# Variants of a minibinder against a putative pterin-4-alpha-carbinolamine dehydratase

The starting design was an 87-residue helical minibinder, modelled with its third and fourth helices against a putative pterin-4-alpha-carbinolamine dehydratase.

Target sequence: MAKLSQEQIELNLSKIFGWNLEGGAYIERNITFANFREALAFVNRVGEFAEDANHHPDIDIRYNKVKLRLTTHDENGLTGKDFALAQKINQLLVSRPKAI

Starting design: SAREIRRELRRLGREHIRRFRREVGDDPGIREARRLLEEIVRSDDREAQEIILAWLRAFADGDVPITRRNFRYLLRAMRVLVREIRQ

The predicted pose of the binder on its target:
């Protein structure tokens, strides 16, 4: 996918709560879980999404805290792949039934 | 329903404007956030409404902490969405 413009980045960021643009070149999310088991389970599911998309975040786990970072190295910036994966990751975080 | 979404947006919006004001003080962004949220609520853009509702629910659930940095990200998201609505 082609590198996104600043306007496209802003629009995509508006759709993925909790993710921050860092250094103009990657998006990052920090998540705290109730415990280590929940953090590992989350990371394993992220790994499945990454394999399916053939696009992988940097993952840092510290006990119950997980940091994810997404960028497209080949494009030296952000592409739709980064935002598509970020959206799927957010869906994992809101897996509980929501009131409608 | 669109009606339930707007009602929930107004409720969570008022609650979270107070929470953000406690965090950031008399930041001009608070008045801007209130204004932008009202414009989104009054619009017929269901997608924009659902996007901001998801933000507010994430704050309510503690999934995204109430900080000055996250307030700026929410404000940016609302600015972008209102720009799209006005187009």
């Amino acid at each position: 996918m082609a590198k996104l413009s600043q306007e496209q980045i802003e629009l995509n960021l508006s759709k993925i709560f909790g993710w921050n643009l860092e250094g103009g070149a990657y998006i990052e999310r920090n998540i705290t879980f109730a415990n280590f088991r929940e953090a590992l389970a989350f990371v394993n599911r992220v790994g499945e999404f990454a394999e399916d998309a053939n696009h992988h975040p940097d993952i840092d786990i510290r006990y119950n805290k997980v940091k994810l970072r997404l960028t497209t190295h080949d494009e030296n910036g952000l592409t739709g792949k980064d935002f598509a994966l970020a959206q799927k990751i957010n869906q994992l975080l809101v897996s509980r039934p929501k009131a409608i | 329903s669109a009606r339930e979404i707007r009602r929930e947006l107004r409720r969570l919006g008022r609650e979270h404007i107070r929470r953000f004001r406690r965090e950031v003080g008399d930041d001009p962004g608070i008045r801007e956030a209130r204004r932008l949220l009202e414009e989104i609520v009054r619009s017929d853009d269901r997608e924009a409404q659902e996007i901001i509702l998801a933000w507010l629910r994430a704050f309510a659930d503690g999934d995204v902490p109430i900080t000055r940095r996250n307030f700026r990200y929410l404000l940016r998201a609302m600015r972008v969405l209102v720009r799209e609505i006005r187009q």

From binder helix 3, A54, W55 and A58 gathered around F17 in a target loop. W55 also hydrogen-bonded to the backbone of target S14, while binder I51 lay against target K15. In the binder's next loop, V64 rested on target G18.

Along binder helix 4, R69 formed a salt bridge with target E22, Y73 covered target N20, and A77 and L81 met target S14. Binder V80 sat on target E10 and L11, binder R83 paired with that same E10, and binder E84 lay near the like-charged target E7.

All structures and binding effects described here were computed, not measured. Each mutant was built on the best design up to that point, called the baseline, and compared with it.

## Helices 3 and 4 along the target surface

A54W with A77S likely made the binder looser than the baseline. The alanines had touched target F17 and S14, respectively, and the mutant could not be placed reliably. Tryptophan may have crowded the loop, or serine may have brought a hydroxyl into an unsuitable spot, but the effects were not separated.

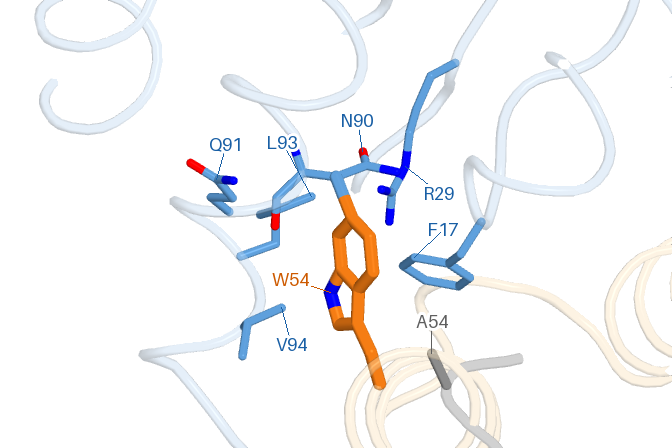
Binder edit A54W, with the old side chain in gray, the new one in orange and target residues, including F17, L93 and V94, in blue. Dashes in these pictures mark polar contacts in a single prediction; a bond that most other predictions lack is treated as absent in the text.

For the mutant carrying E39V and R76Q, predicted affinity was higher than the baseline's. Binder position 39, in helix 2, had no lasting target contact in either form, and position 76 went from grazing target L13 to grazing E10. Elsewhere, binder R69 gained packing against target N20, and binder Y73 a hydrogen bond to the backbone of target L21. The edited residues' own contacts did not explain the gain. Both edits were carried forward.

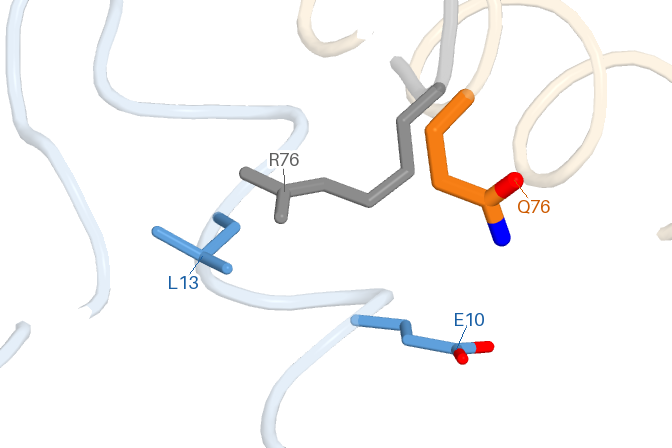
Binder edit R76Q beside target E10 and L13.

With A58L and E84L, computed binding deteriorated relative to the baseline. Binder residue 58 left target F17 for V94, and residue 84 added target E7 to its contact with L11. The whole binder shifted and made some new contacts, but its A54 came off target F17, and its D61 and D63 lost salt bridges to target K98 and R96, respectively. The larger side chain at 58 may have forced the move.

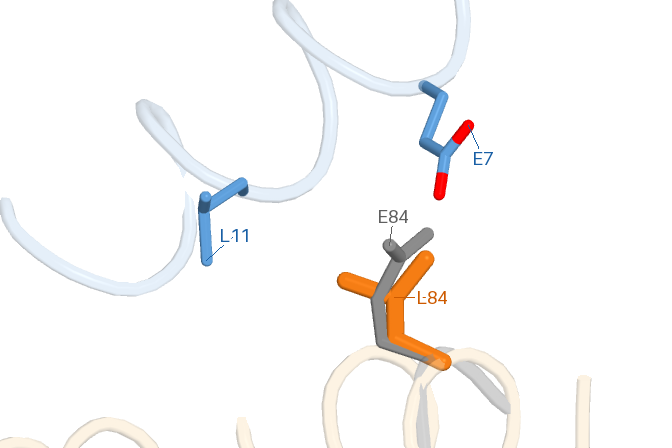
Binder edit E84L near target E7 and L11, with the old binder laid onto the new pose.

I51M and Q76H together were predicted to make a far looser binder than the baseline. Binder I51 had leaned on target K15, whereas Q76 had only brushed target E10. No dependable pose emerged, so neither the flexible methionine nor the histidine ring could be singled out.

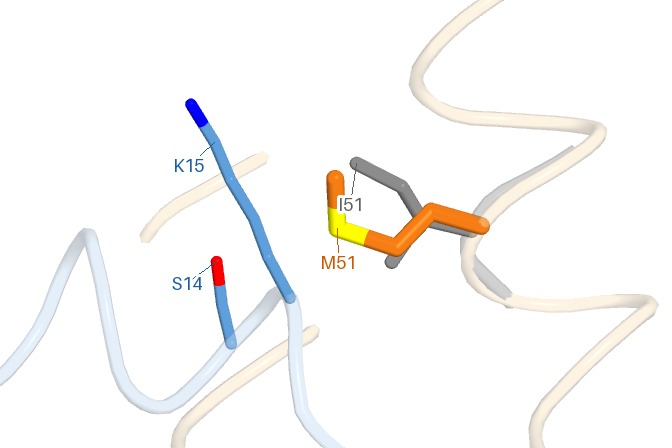
Binder edit I51M near target S14 and K15, with the mutant laid onto the baseline's pose.

The D61Q and A77R mutant had far lower predicted affinity than the baseline. Glutamine removed the charge behind the salt bridge from binder D61 to target K98, and arginine put a long side chain where alanine had fitted against target S14. Either could explain why the binder's placement became uncertain.

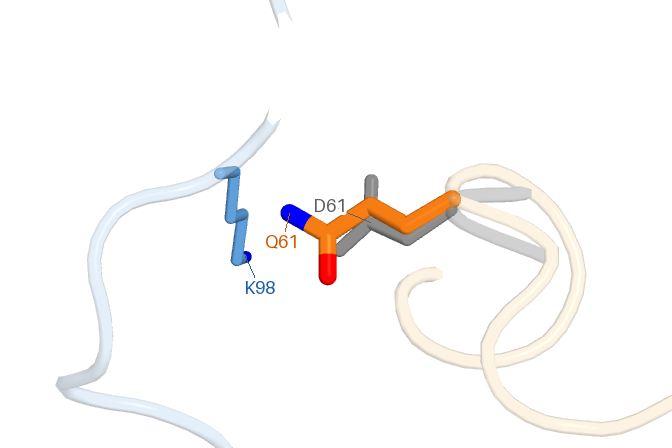
Binder edit D61Q near target K98, with the mutant laid onto the baseline's pose.

## The target's N20 strand, F17 loop and flanking helices

With Y73N, modelled binding improved greatly over the baseline. The tyrosine had lain across target N20 and hydrogen-bonded to the backbone of target L21. Asparagine instead hydrogen-bonded to N20, and binder R69 gained a hydrogen bond to that residue too. A short amide, able to both donate and accept, apparently suited this polar strand better than an aromatic ring. Y73N joined the baseline.

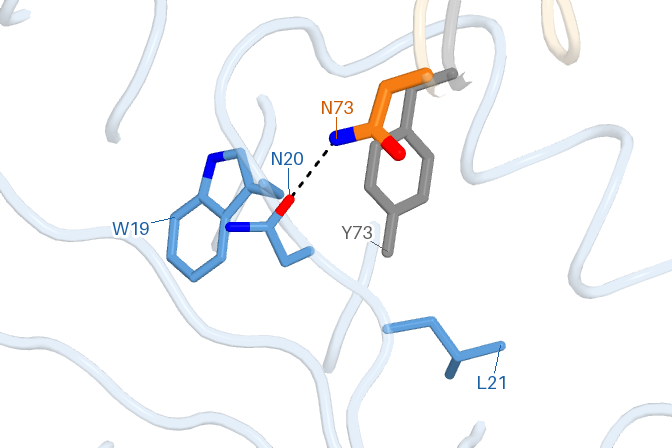
Binder edit Y73N beside target W19, N20 and L21.

I51Q with D63Q likely left the binder much looser than the baseline. Binder Q51 still reached target K15. Binder Q63 kept the backbone hydrogen bond to target R29 and touched target L93, but lacked the aspartate's salt bridges to target R96 and K98. The cost may have come from those lost pairs, the more polar residue at 51, or both.

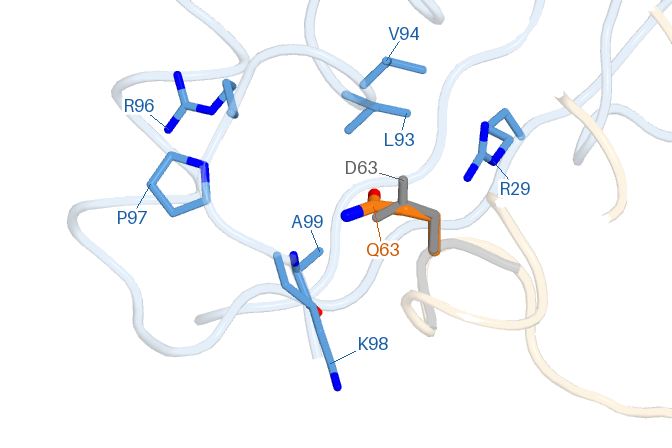
Binder edit D63Q among target residues including R29, L93, R96 and K98.

For V80M, expected affinity was far below the baseline's. Valine had nestled against E10 and L11 on the target's first helix, and with methionine the complex could not be modelled with confidence. As the only edit, it suggested that the site had little room for a longer side chain, even a hydrophobic one.

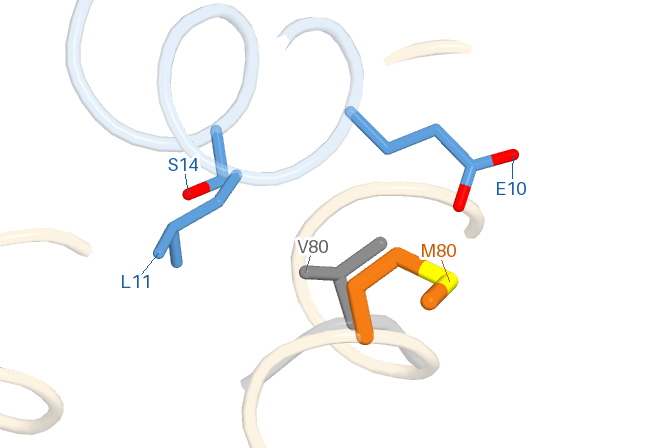
Binder edit V80M near target E10, L11 and S14, with the mutant laid onto the baseline's pose.

After D26E and V64L, computed binding fell sharply from the baseline. Binder position 26 had no stable target contact before or after. Binder V64 had touched both target F17 and G18, but leucine kept only F17, and binder W55 lost its packing on target S14. These changes pointed to a poorer fit of leucine against the loop.

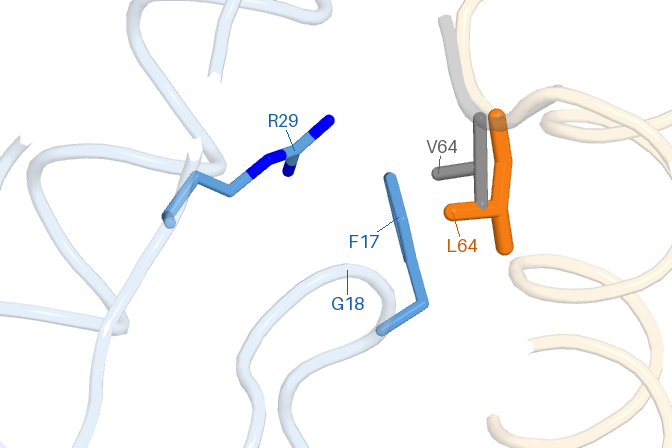
Binder edit V64L beside target F17, G18 and R29.

A48I with D63L was predicted to make the binder tighter than the baseline. Neither residue at binder position 48 engaged the target consistently. At 63, leucine gave up the salt bridges to target R96 and K98, kept the backbone hydrogen bond to target R29, and settled against target F17, L93 and V94. Binder W55 also picked up target I16. Covering this hydrophobic patch plausibly outweighed the lost charge pairs, although D63L was not tested alone. Both edits were kept.

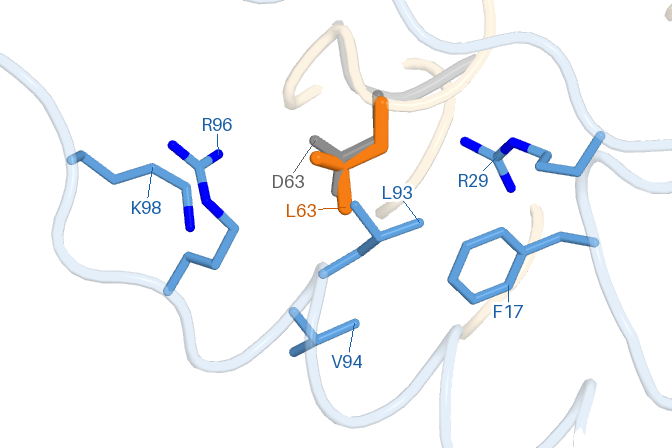
Binder edit D63L among target F17, R29, L93, V94, R96 and K98.

The V80H mutant showed much lower computed affinity than the baseline. Valine had spanned target E10, L11 and S14, whereas histidine held only E10, and binder R83 lost its salt bridge to that glutamate. The larger, polar ring seemed unable to sit where valine had.

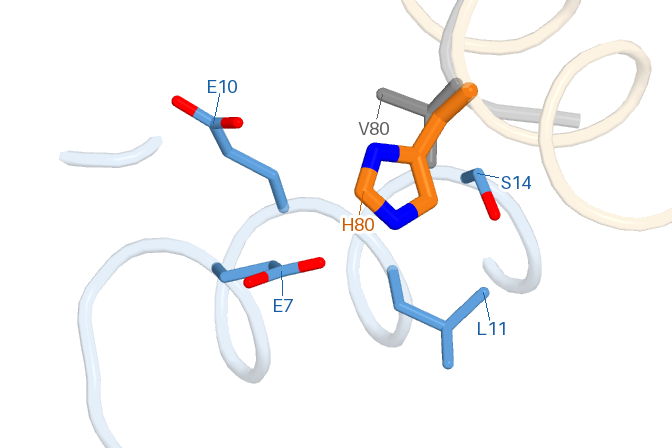
Binder edit V80H beside target E7, E10, L11 and S14.

With L63N and N70D, predicted binding deteriorated severely relative to the baseline. Binder N63 retained the backbone hydrogen bond to target R29 but none of leucine's packing on target F17, L93 and V94. Binder position 70 lost a faint contact with target N20, and binder V64 came away from target G18. Uncovering the hydrophobic patch was the likelier cause, though the new negative charge could have contributed.

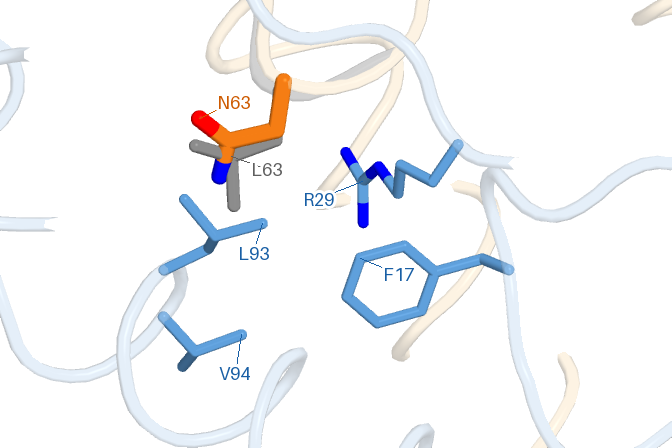
Binder edit L63N among target F17, R29, L93 and V94.

## Around target S14 and across the binding face

A77S with L81F likely loosened binding compared with the baseline. Both binder positions stayed against target S14, and the serine added a hydrogen bond to its backbone. Binder Q76 gained a hydrogen bond to target E10, while binder E84 lost contact with target L11. New hydrogen bonds need not help, since polar groups must give up water to form them, and the phenylalanine may also have disturbed the packing.

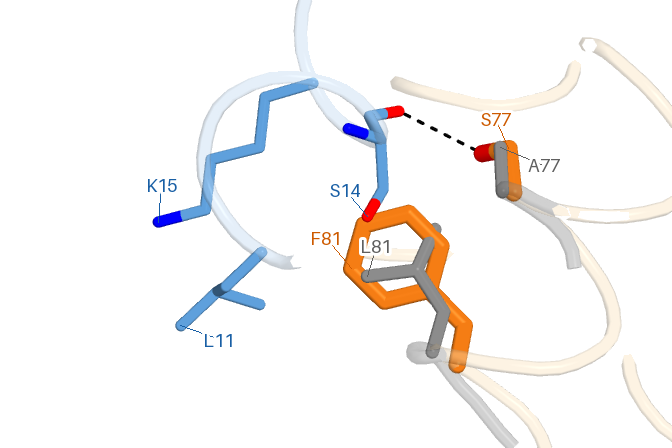
Binder edits L81F and A77S beside target L11, S14 and K15.

For I51E with V80Y, modelled affinity was far lower than the baseline's. The original residues had met target K15 and the target's E10, L11 and S14 surface, respectively, and the mutant had no trustworthy pose. Glutamate could in principle pair with lysine, but no benefit was evident alongside a bulky ring at binder position 80.

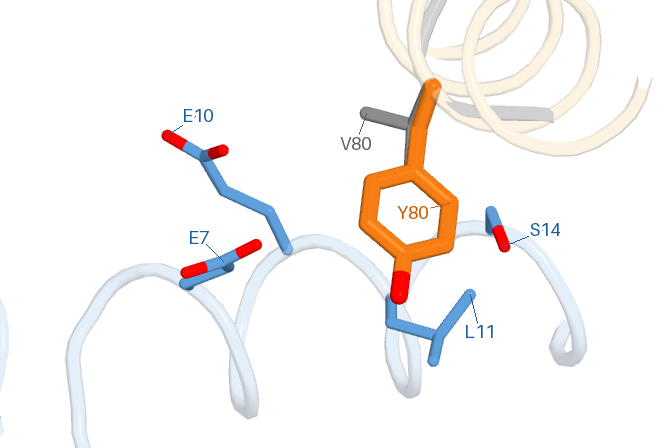
Binder edit V80Y near target E7, E10, L11 and S14, with the mutant laid onto the baseline's pose.

With D26E alone, predicted binding stayed about level with the baseline. Neither acid in this binder loop made a persistent target contact, and the edit was not kept. The result suggested that V64L had driven the loss when the two were paired, although the baseline had since changed.

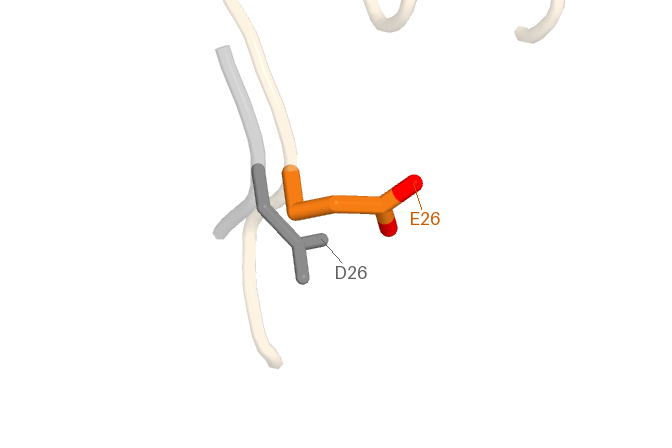
Binder edit D26E, with no target residue close enough to be drawn.

R69K and L81I together were expected to give a looser binder than the baseline. Lysine preserved the salt bridge to target E22 and the packing on target N20, but not arginine's hydrogen bond to N20. Isoleucine at binder position 81 still touched target S14. Arginine's guanidinium group may therefore have offered more than charge, though the altered branching at 81 could also have mattered.

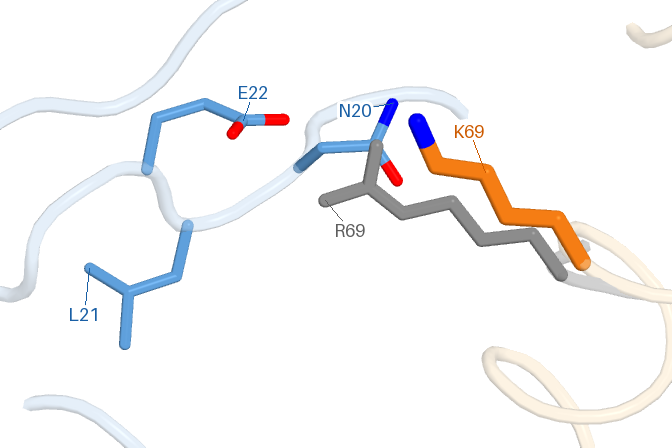
Binder edit R69K beside target N20, L21 and E22.

For W55V, predicted affinity dropped far below that of the baseline. Tryptophan had lain against target S14, I16 and F17 while hydrogen-bonding to the S14 backbone. Valine has neither the broad ring nor its NH donor, which probably explained why no well-defined complex was obtained.

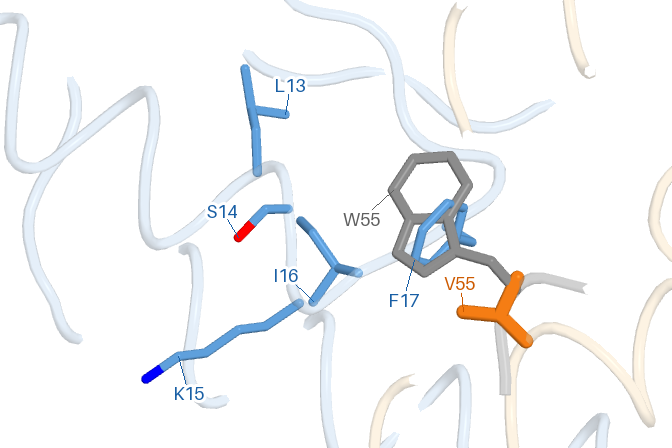
Binder edit W55V beside target residues L13 through F17.

With A58E and N73S, computed binding worsened greatly against the baseline. Binder E58 stayed on target F17 and added a salt bridge to target R29, and binder S73 still hydrogen-bonded to target N20. However, binder L63 lost its backbone hydrogen bond to R29, and binder W55 its packing on target S14 and I16. Glutamate may have unsettled its neighbours, but the serine's share remained unknown.

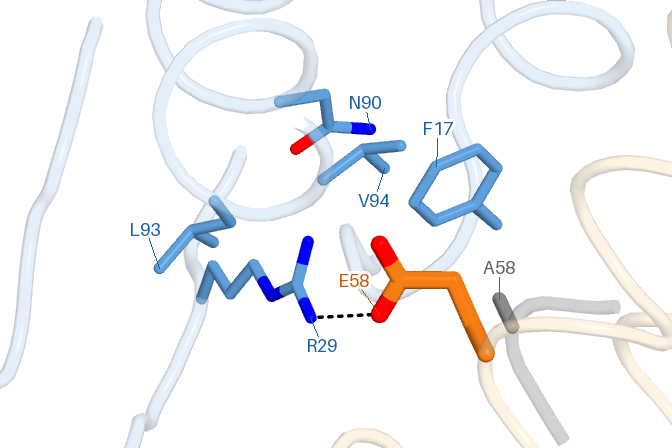
Binder edit A58E among target F17, R29, N90, L93 and V94.

I51E with V80L likely made the binder far looser than the baseline. Binder I51 had rested on target K15, and binder V80 on target E10, L11 and S14, but the mutant's position was too uncertain to assign new contacts. The result fitted the losses with other large residues at 80, though I51E could also have been responsible.

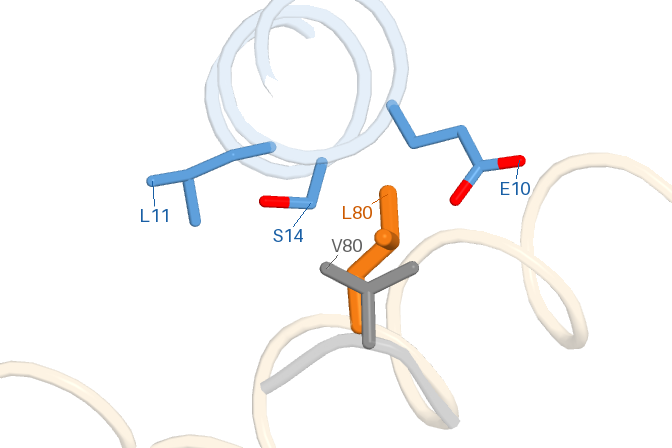
Binder edit V80L near target E10, L11 and S14, with the mutant laid onto the baseline's pose.

## The interface as a whole

The best design carried E39V, A48I, D63L, Y73N and R76Q. Its interface was modelled with confidence, and its predicted binding was far better than that of the starting design.

Final design: SAREIRRELRRLGREHIRRFRREVGDDPGIREARRLLEVIVRSDDREIQEIILAWLRAFADGLVPITRRNFRNLLQAMRVLVREIRQ

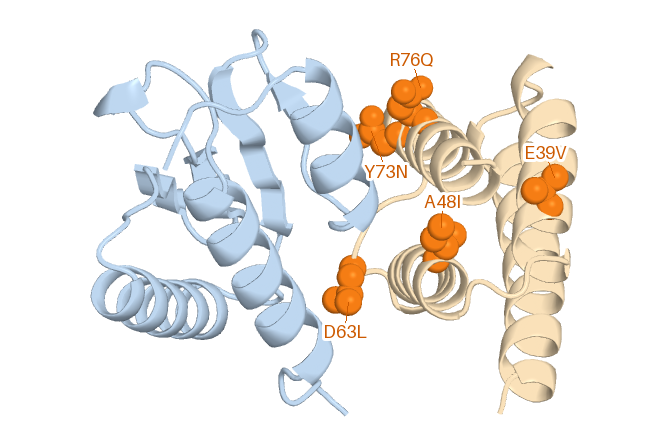
The whole final complex, with the target in pale blue, the binder in pale orange and the side chains that differ from the start as orange spheres.

Around target F17, the predictions favored a close hydrophobic fit: tryptophan at binder position 55, alanines at 54 and 58, valine at 64, and a leucine at 63 that also reached target L93 and V94. At the target's N20 and E22 strand they favored polar partners, namely binder N73 and R69. Along the target's first helix they favored compact V80 on the binder, accompanied by I51, A77, L81 and a salt bridge from R83 to target E10. Single edits supported the choices at binder positions 55, 73 and 80, while the others rested on paired edits or on contacts alone.

The predictions argued against enlarging binder residue 80 or trading W55 for a small side chain. With less certainty, they also argued against extra bulk at binder positions 54, 58, 64 and 77, and against polar residues at 51 and 63. They did not favor adding a hydrogen bond or salt bridge at the expense of the snug packing around target L11, S14 and F17.